The starting design is an antibody Fv modelled against a STAS/SEC14 domain-containing protein from Mycobacteroides abscessus.

Target sequence: MIDGIAIDCGWLIELEDADYDELLAAFELVKRMLEADVRLLIDHEGHIIGEYSKYMTDMKHGKALLKKLLASCTSYVSGTPSGTCKAGLDADAFDPSDRPYIAVAQNGNGIYITHEEKHLTQARCAKVAKHCNVTIASTADIPALLTK

Starting design: VH: QVQLQQSDAELVKPGASVKISCKASGYTSTNINMHWVKQKPEQGLEWIGYILTWLDLTKYNEKFKGKATLTADKSSSTAYMQLNSLTSEDSAVYFCKMIGGSYWGQGTTLTVSS VL: DIVMTQSQKFMSTSLGNRVSVTCKASQNVRKSLAWFQQKPGQSPKTLIYSITVRSSGVPDRFTGSGSGTDFTLTINNVQSEDLAEYFCQQSYNGPWTFGGGTKLEIK

The two are predicted to dock like this:
């Protein structure tokens, strides 16, 4: 039902310490995204690519996963939230550097995937869902979201 | 403020090669993230490919594989596109465009033998 | 490849009028649809991303609409500086493709 996923850098960084089974699960998830036609969402404004390049240049596993996604299943959409969404994010003091992920999820009919605990609180998830119509979730939730 | 300055117009003979440059200034990252686009009046705009130096990733439109080679020099913040085995069909204006943002180069006109 | 078709190659109008430029995709491109403006002798400039979202600095007289395969760029209150060619572009599947363009003339 979703068209795309906005992926925070944090999960990609965590893959550097992942064991073999965790890495297999991560790459199997990419395969499932391709099969379900679910795309990595990137903003036209370049904030997300900029953040990826800042943190991923010296990585191995997260870089390899991202390379597969960017080579084969990426959609570019606006990283500018709607007026209503922006107002909600302002009221919640939502981190400015992470707002592009919310915006591409809004504009790409997608979800924001993160492992940052501050974004996964019930209160923040509810506010972002209400004002932006965007679900914030963890990678554990992706398999259920890919079921057609 | 990001600015993209492309190399000057080229007049070349069929069969030759040319290397078009695109230098970024006002950019705070050393990583180069660049699209290349071809424009001909009768064919409009065509996406050639992109380069992401931080991923060692180049992606080409299949139509341009073998024709175009994308490279970059991080130390000079310059992206390059080499065009090989030139024919009159390669006569066009070529643009670089930053991945992300609305930053386009001014264009480089290539004329293959007239 | 996804083919982007702009059936109107030329359009002519007068200052202050409303014009609509249409674009049709050969496949559903979701919301990965952009509009570009290219003035004579200049590089393309992005007007609209994601069907409806104006790029920074673009006047609100430019609006985008449509869904899936059928898209429209509407220019209200046409100004003399709107003399340009307008292209749609999809970024859903590689290779990314552009429409053939619509040249707007202003009387």
């Amino acid at each position: 039902m979703i068209d795309g996923i906005a992926i925070d850098c944090g999960w990609l960084i965590e893959l550097e310490d992942a064991d073999y089974d965790e890495l297999l699960a991560a790459f199997e998830l990419v395969k499932r995204m391709l099969e379900a036609d679910v795309r990595l969402l990137i903003d036209h404004e370049g904030h997300i690519i900029g953040e990826y390049s800042k943190y991923m240049t010296d990585m191995k596993h997260g870089k390899a996963l991202l390379k597969k996604l960017l080579a084969s299943c990426t959609s570019y959409v606006s990283g500018t939230p709607s007026g209503t969404c922006k107002a909600g994010l302002d009221a919640d003091a939502f981190d400015p550097s992470d707002r592009p992920y919310i915006a591409v999820a809004q504009n790409g009919n997608g979800i924001y995937i993160t492992h940052e605990e501050k974004h996964l609180t019930q209160a923040r998830c509810a506010k972002v869902a209400k004002h932006c119509n965007v679900t914030i979730a963890s990678t554990a939730d992706i398999p259920a979201l890919l079921t057609k | 403020q990001v600015q993209l300055q492309q190399s000057d117009a080229e007049l070349v003979k069929p069969g030759a090669s040319v290397k078009i440059s695109c230098k970024a200034s006002g950019y705070t990252s050393t990583n180069i993230n660049m699209h290349w686009v071809k424009q001909k009046p009768e064919q409009g705009l065509e996406w050639i490919g992109y380069i992401l130096t931080w991923l060692d990733l180049t992606k080409y439109n299949e139509k341009f594989k073998g024709k175009a080679t994308l490279t970059a020099d991080k130390s000079s913040s310059t992206a390059y596109m080499q065009l090989n085995s030139l024919t009159s069909e390669d006569s066009a204006v070529y643009f670089c465009k930053m991945i992300g943002g609305s930053y386009w180069g001014q264009g480089t006109t290539l004329t293959v033998s007239s | 490849d996804i083919v982007m078709t702009q059936s109107q190659k030329f359009m002519s109008t007068s200052l202050g009028n409303r014009v609509s430029v249409t674009c049709k995709a050969s496949q559903n491109v979701r919301k990965s649809l952009a509009w570009f403006q290219q003035k004579p002798g200049q590089s393309p400039k992005t007007l609209i991303y994601s069907i409806t979202v104006r790029s920074s600095g673009v006047p609100d007289r430019f609006t985008g609409s449509g869904s899936g395969t059928d898209f429209t760029l509407t220019i209200n209150n046409v100004q003399s500086e709107d003399l340009a060619e307008y292209f749609c572009q999809q970024s859903y599947n590689g290779p990314w493709t552009f429409g053939g363009g619509t040249k707007l003339e202003i009387k």

Residues are numbered sequentially along each chain, without an antibody numbering scheme. Heavy-chain CDR-H2 lies against the target's helical surface, from Y52 to A71. The light chain meets the target's strand residues R39 and Y76 and loop residues D3, H44 and S78. All structures and binding effects described here are computed, with nothing measured.

## Heavy-chain L52T

Heavy-chain L52, in CDR-H2, only grazes the target's L70. What happens with a smaller, more polar threonine?

Predicted binding is weaker. T52 makes no lasting target contact, and heavy-chain W54 and L57 lose their packing on the target's L70 and K67, respectively. The leucine probably helps hold these neighbours in place.

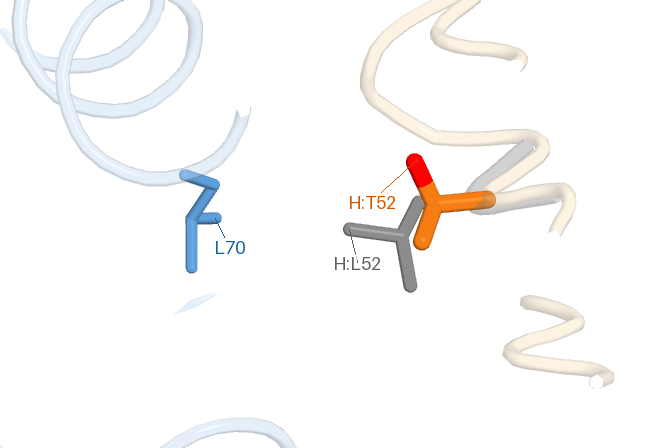
Heavy-chain L52T near the target's L70, with the old side chain gray, the new one orange and target residues blue. Each close-up shows one of several predicted models, with close polar atoms joined by dashes; a bond that most other predictions lack is treated as absent in the text.

## Light-chain W96M

Light-chain W96, in CDR-L3, rests against the target's Y76. Can a flexible methionine do that job?

The variant is a poorer predicted binder. M96 has no consistent contact with the target, suggesting that the tyrosine is better served by a broad aromatic ring than by a thin hydrophobic chain.

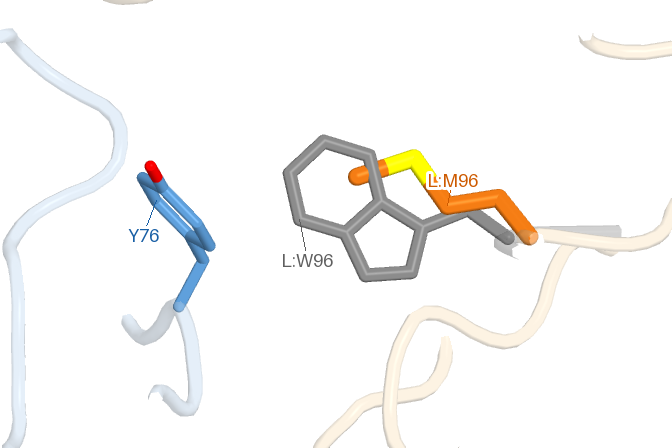
Light-chain W96M beside the target's Y76.

## Heavy-chain D56Y

Heavy-chain D56 hydrogen-bonds through its backbone to the target's K67. How does tyrosine fare here?

It brings a large predicted loss, and the model finds no reliable pose. Aspartate may shape the CDR-H2 turn or complement the nearby target lysines, but without a pose the cause stays uncertain.

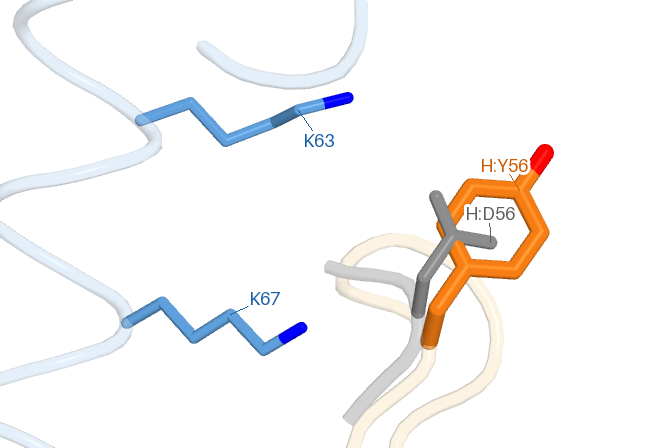
Heavy-chain D56Y with the target's K63 and K67.

## Light-chain N93H

Light-chain N93, in CDR-L3, hydrogen-bonds to the target's R39. What does histidine make of this spot?

The variant is expected to be a much stronger binder and becomes the current lead. H93 keeps the bond to R39, packs against it and adds a hydrogen bond to the target's D37. Its ring can both donate and accept hydrogen bonds, which likely suits this acid and base pair. Light-chain K31, S50 and Y92 also gain contacts, with the target's N107, S78 and S75, respectively.

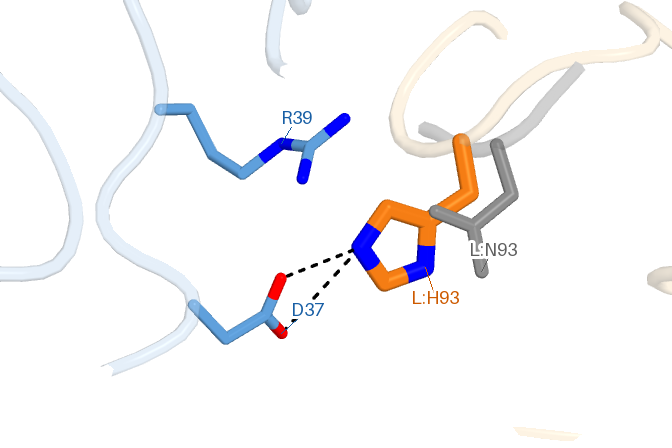
Light-chain N93H with the target's D37 and R39.

## Light-chain S50N

In the current lead, light-chain S50 in CDR-L2 sits against the target's S78 and hydrogen-bonds to its backbone. Is asparagine an equivalent?

Predicted binding is far weaker, with no dependable placement of the antibody. Perhaps such a close approach to the target's backbone leaves room only for a small side chain.

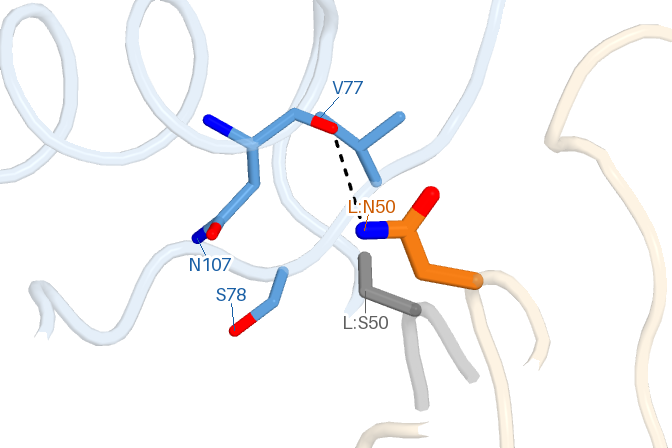
Light-chain S50N near the target's V77, S78 and N107.

## Light-chain S91D

Light-chain S91, in CDR-L3, packs against the target's Y76 and bonds to its backbone through both side chain and main chain. What follows from putting aspartate here?

The modelled interface deteriorates sharply. D91 merely brushes the target's H44 and Y76, and light-chain K31, S32 and S50 lose contacts too. New ones elsewhere, including a salt bridge from heavy-chain D56 to the target's K63, do not compensate. A charge is probably costly in this sheltered position.

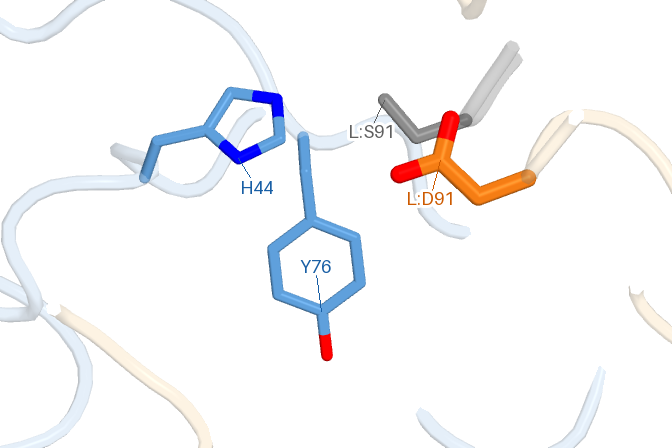
Light-chain S91D with the target's H44 and Y76.

## Heavy-chain L52W

Heavy-chain L52 still only skims the target's L70. What if it grows into tryptophan?

The result is a much poorer predicted binder. Yet W52 packs against the target's I49 and L70, and light-chain Y92 gains a hydrogen bond to the target's D37, so the contacts do not explain the loss. Taken with the threonine variant, this suggests a space suited to a medium-sized hydrophobic residue.

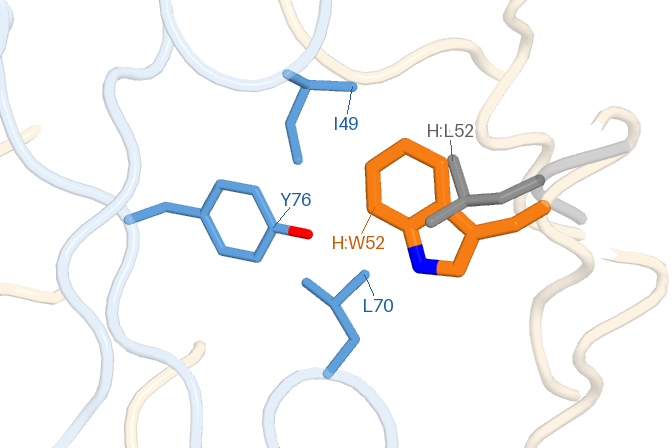
Heavy-chain L52W among the target's I49, L70 and Y76.

## Light-chain S91Q

Light-chain S91 retains its packing and hydrogen bonds with the target's Y76. How does a longer, uncharged glutamine compare?

The modelled interface improves, and the current lead now carries light-chain N93H and S91Q. Q91 keeps the packing and the bond between backbones, but not serine's side-chain bond. Heavy-chain L57 also leaves the target's L70, and light-chain V53 leaves its S78. These contacts do not account for the gain, though glutamine may fill the space better without adding charge.

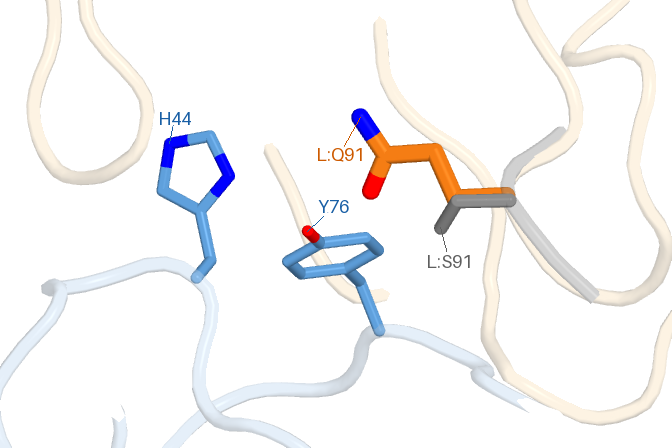
Light-chain S91Q with the target's H44 and Y76.

## Heavy-chain H35M

Heavy-chain H35, in CDR-H1, makes only glancing contact with the target's Y76. Is methionine interchangeable with it?

The variant is expected to be a far weaker binder. M35 has no persistent target contact, although heavy-chain N31, W54 and L55 each gain one. Target contacts explain little here. This position typically lies near the junction of the variable domains, so histidine may support the binding site from beneath.

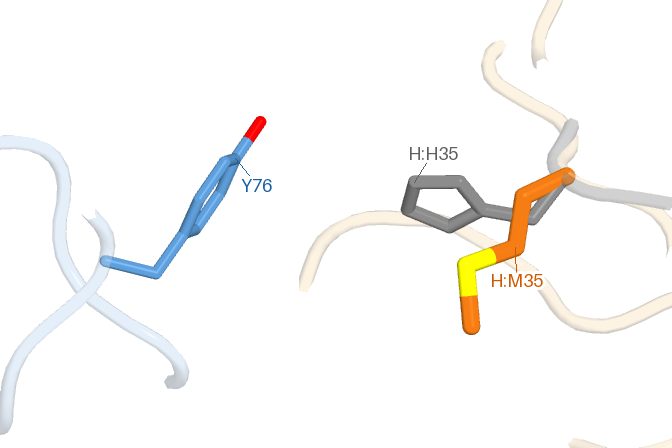
Heavy-chain H35M near the target's Y76.

## Light-chain Y49R

The framework residue light-chain Y49 lies against the target's H44, E45 and S78, and hydrogen-bonds to E45. What does arginine do beside that glutamate?

It gives a predicted loss. R49 forms a salt bridge with E45 and still packs against H44 and E45, but it gives up S78, which light-chain V53 now touches. The flat tyrosine ring likely covers this patch better than a flexible charged chain.

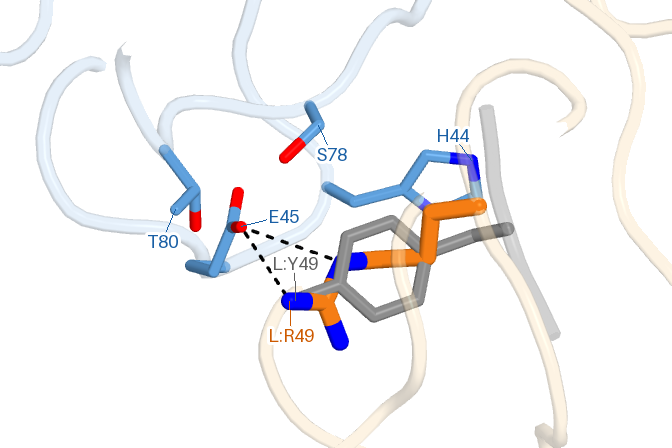
Light-chain Y49R with the target's H44, E45, S78 and T80.

## Light-chain Q91R

Light-chain Q91 packs against the target's Y76, and their backbones share a hydrogen bond. How does the site respond to arginine?

Predicted binding is much weaker, even though R91 keeps both interactions and adds packing and a hydrogen bond with the target's H44. Contacts alone miss the cause. Since aspartate also fares badly while serine and glutamine fit, the likeliest reading is that this position disfavors either charge.

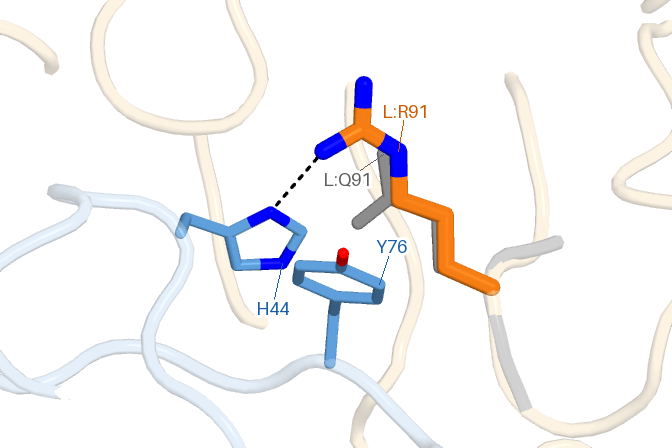
Light-chain Q91R with the target's H44 and Y76.

## Heavy-chain L55H

Heavy-chain L55, in CDR-H2, nestles against the target's K63, K67 and L70. What changes with histidine?

The modelled interface deteriorates. H55 stays against both lysines and hydrogen-bonds to their backbones, but no longer touches L70, and heavy-chain L57 comes off the target's A71. The new polar bonds apparently do not repay the lost hydrophobic packing.

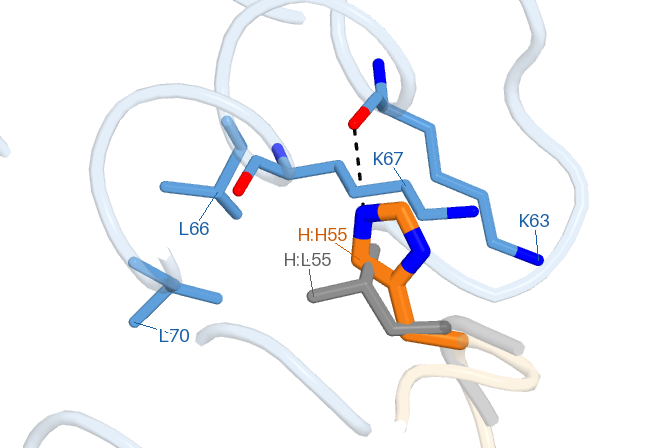
Heavy-chain L55H with the target's K63, L66, K67 and L70.

## Light-chain R30D

Light-chain R30, in CDR-L1, packs against the target's D3 and forms a salt bridge with it. What is the effect of reversing the charge?

The variant is a poorer predicted binder. D30 finds a salt bridge with the target's R39, but sits close to the like-charged D3. Light-chain H93 also loses its hydrogen bonds to the target's D37 and R39. Repulsion and disruption of that network probably outweigh the new pairing.

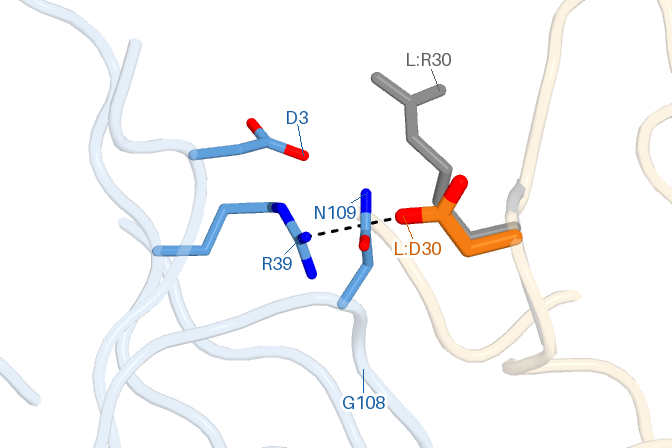
Light-chain R30D with the target's D3, R39, G108 and N109.

## Heavy-chain L57N

Heavy-chain L57, in CDR-H2, rests on the target's K67 and A71. Can the similarly sized asparagine stand in?

The predicted loss is large, and no trustworthy pose emerges. An amide plausibly makes a poor partner for alanine and the nonpolar stem of lysine, though there is no reliable structure to check this against.

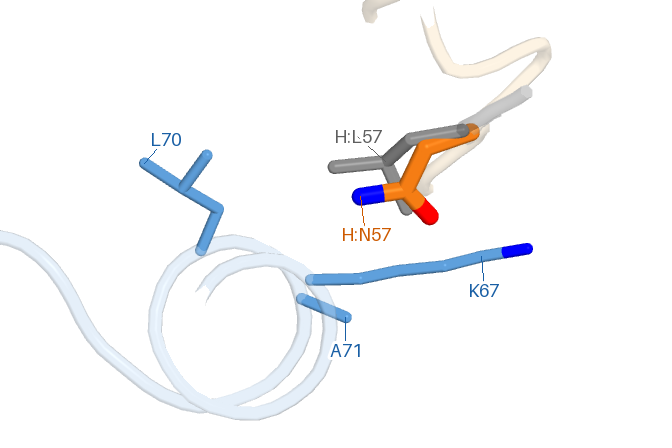
Heavy-chain L57N near the target's K67, L70 and A71.

## The design and its target

The best design carries light-chain N93H and S91Q, with the heavy chain unchanged. It is expected to be a much stronger binder than the start, and its interface is modelled with confidence.

Final design: VH: QVQLQQSDAELVKPGASVKISCKASGYTSTNINMHWVKQKPEQGLEWIGYILTWLDLTKYNEKFKGKATLTADKSSSTAYMQLNSLTSEDSAVYFCKMIGGSYWGQGTTLTVSS VL: DIVMTQSQKFMSTSLGNRVSVTCKASQNVRKSLAWFQQKPGQSPKTLIYSITVRSSGVPDRFTGSGSGTDFTLTINNVQSEDLAEYFCQQQYHGPWTFGGGTKLEIK

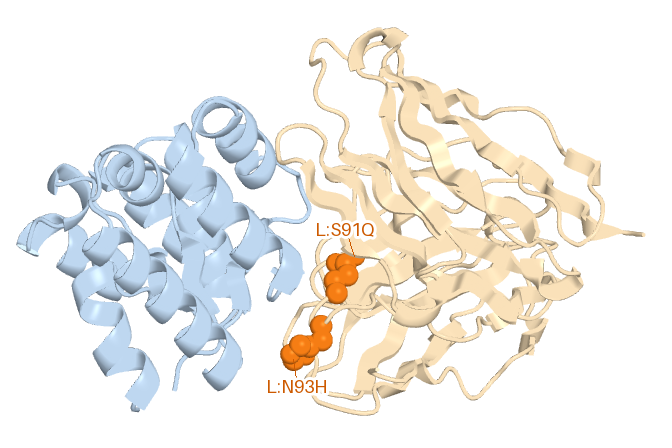
The final complex, with the target pale blue, the binder pale orange and side chains that differ from the start as orange spheres.

On the target's helical surface, the predictions favor hydrophobic packing from heavy-chain W54, L55 and L57, with leucine at heavy-chain 52 and aspartate at 56. Around the target's Y76, they favor neutral glutamine at light-chain 91, aromatic light-chain W96 and heavy-chain H35. The polar edges are best matched by light-chain residues: H93 for the target's D37 and R39, positive R30 for its D3, aromatic Y49 for its H44 and E45, and small S50 for its S78.

The predictions argue against charge at light-chain 91, an acid facing the target's D3, polar replacements for the CDR-H2 leucines, and added bulk at heavy-chain 52 and 56 or light-chain 50. An extra hydrogen bond or salt bridge is not enough on its own, since several variants gain one and still have weaker predicted binding.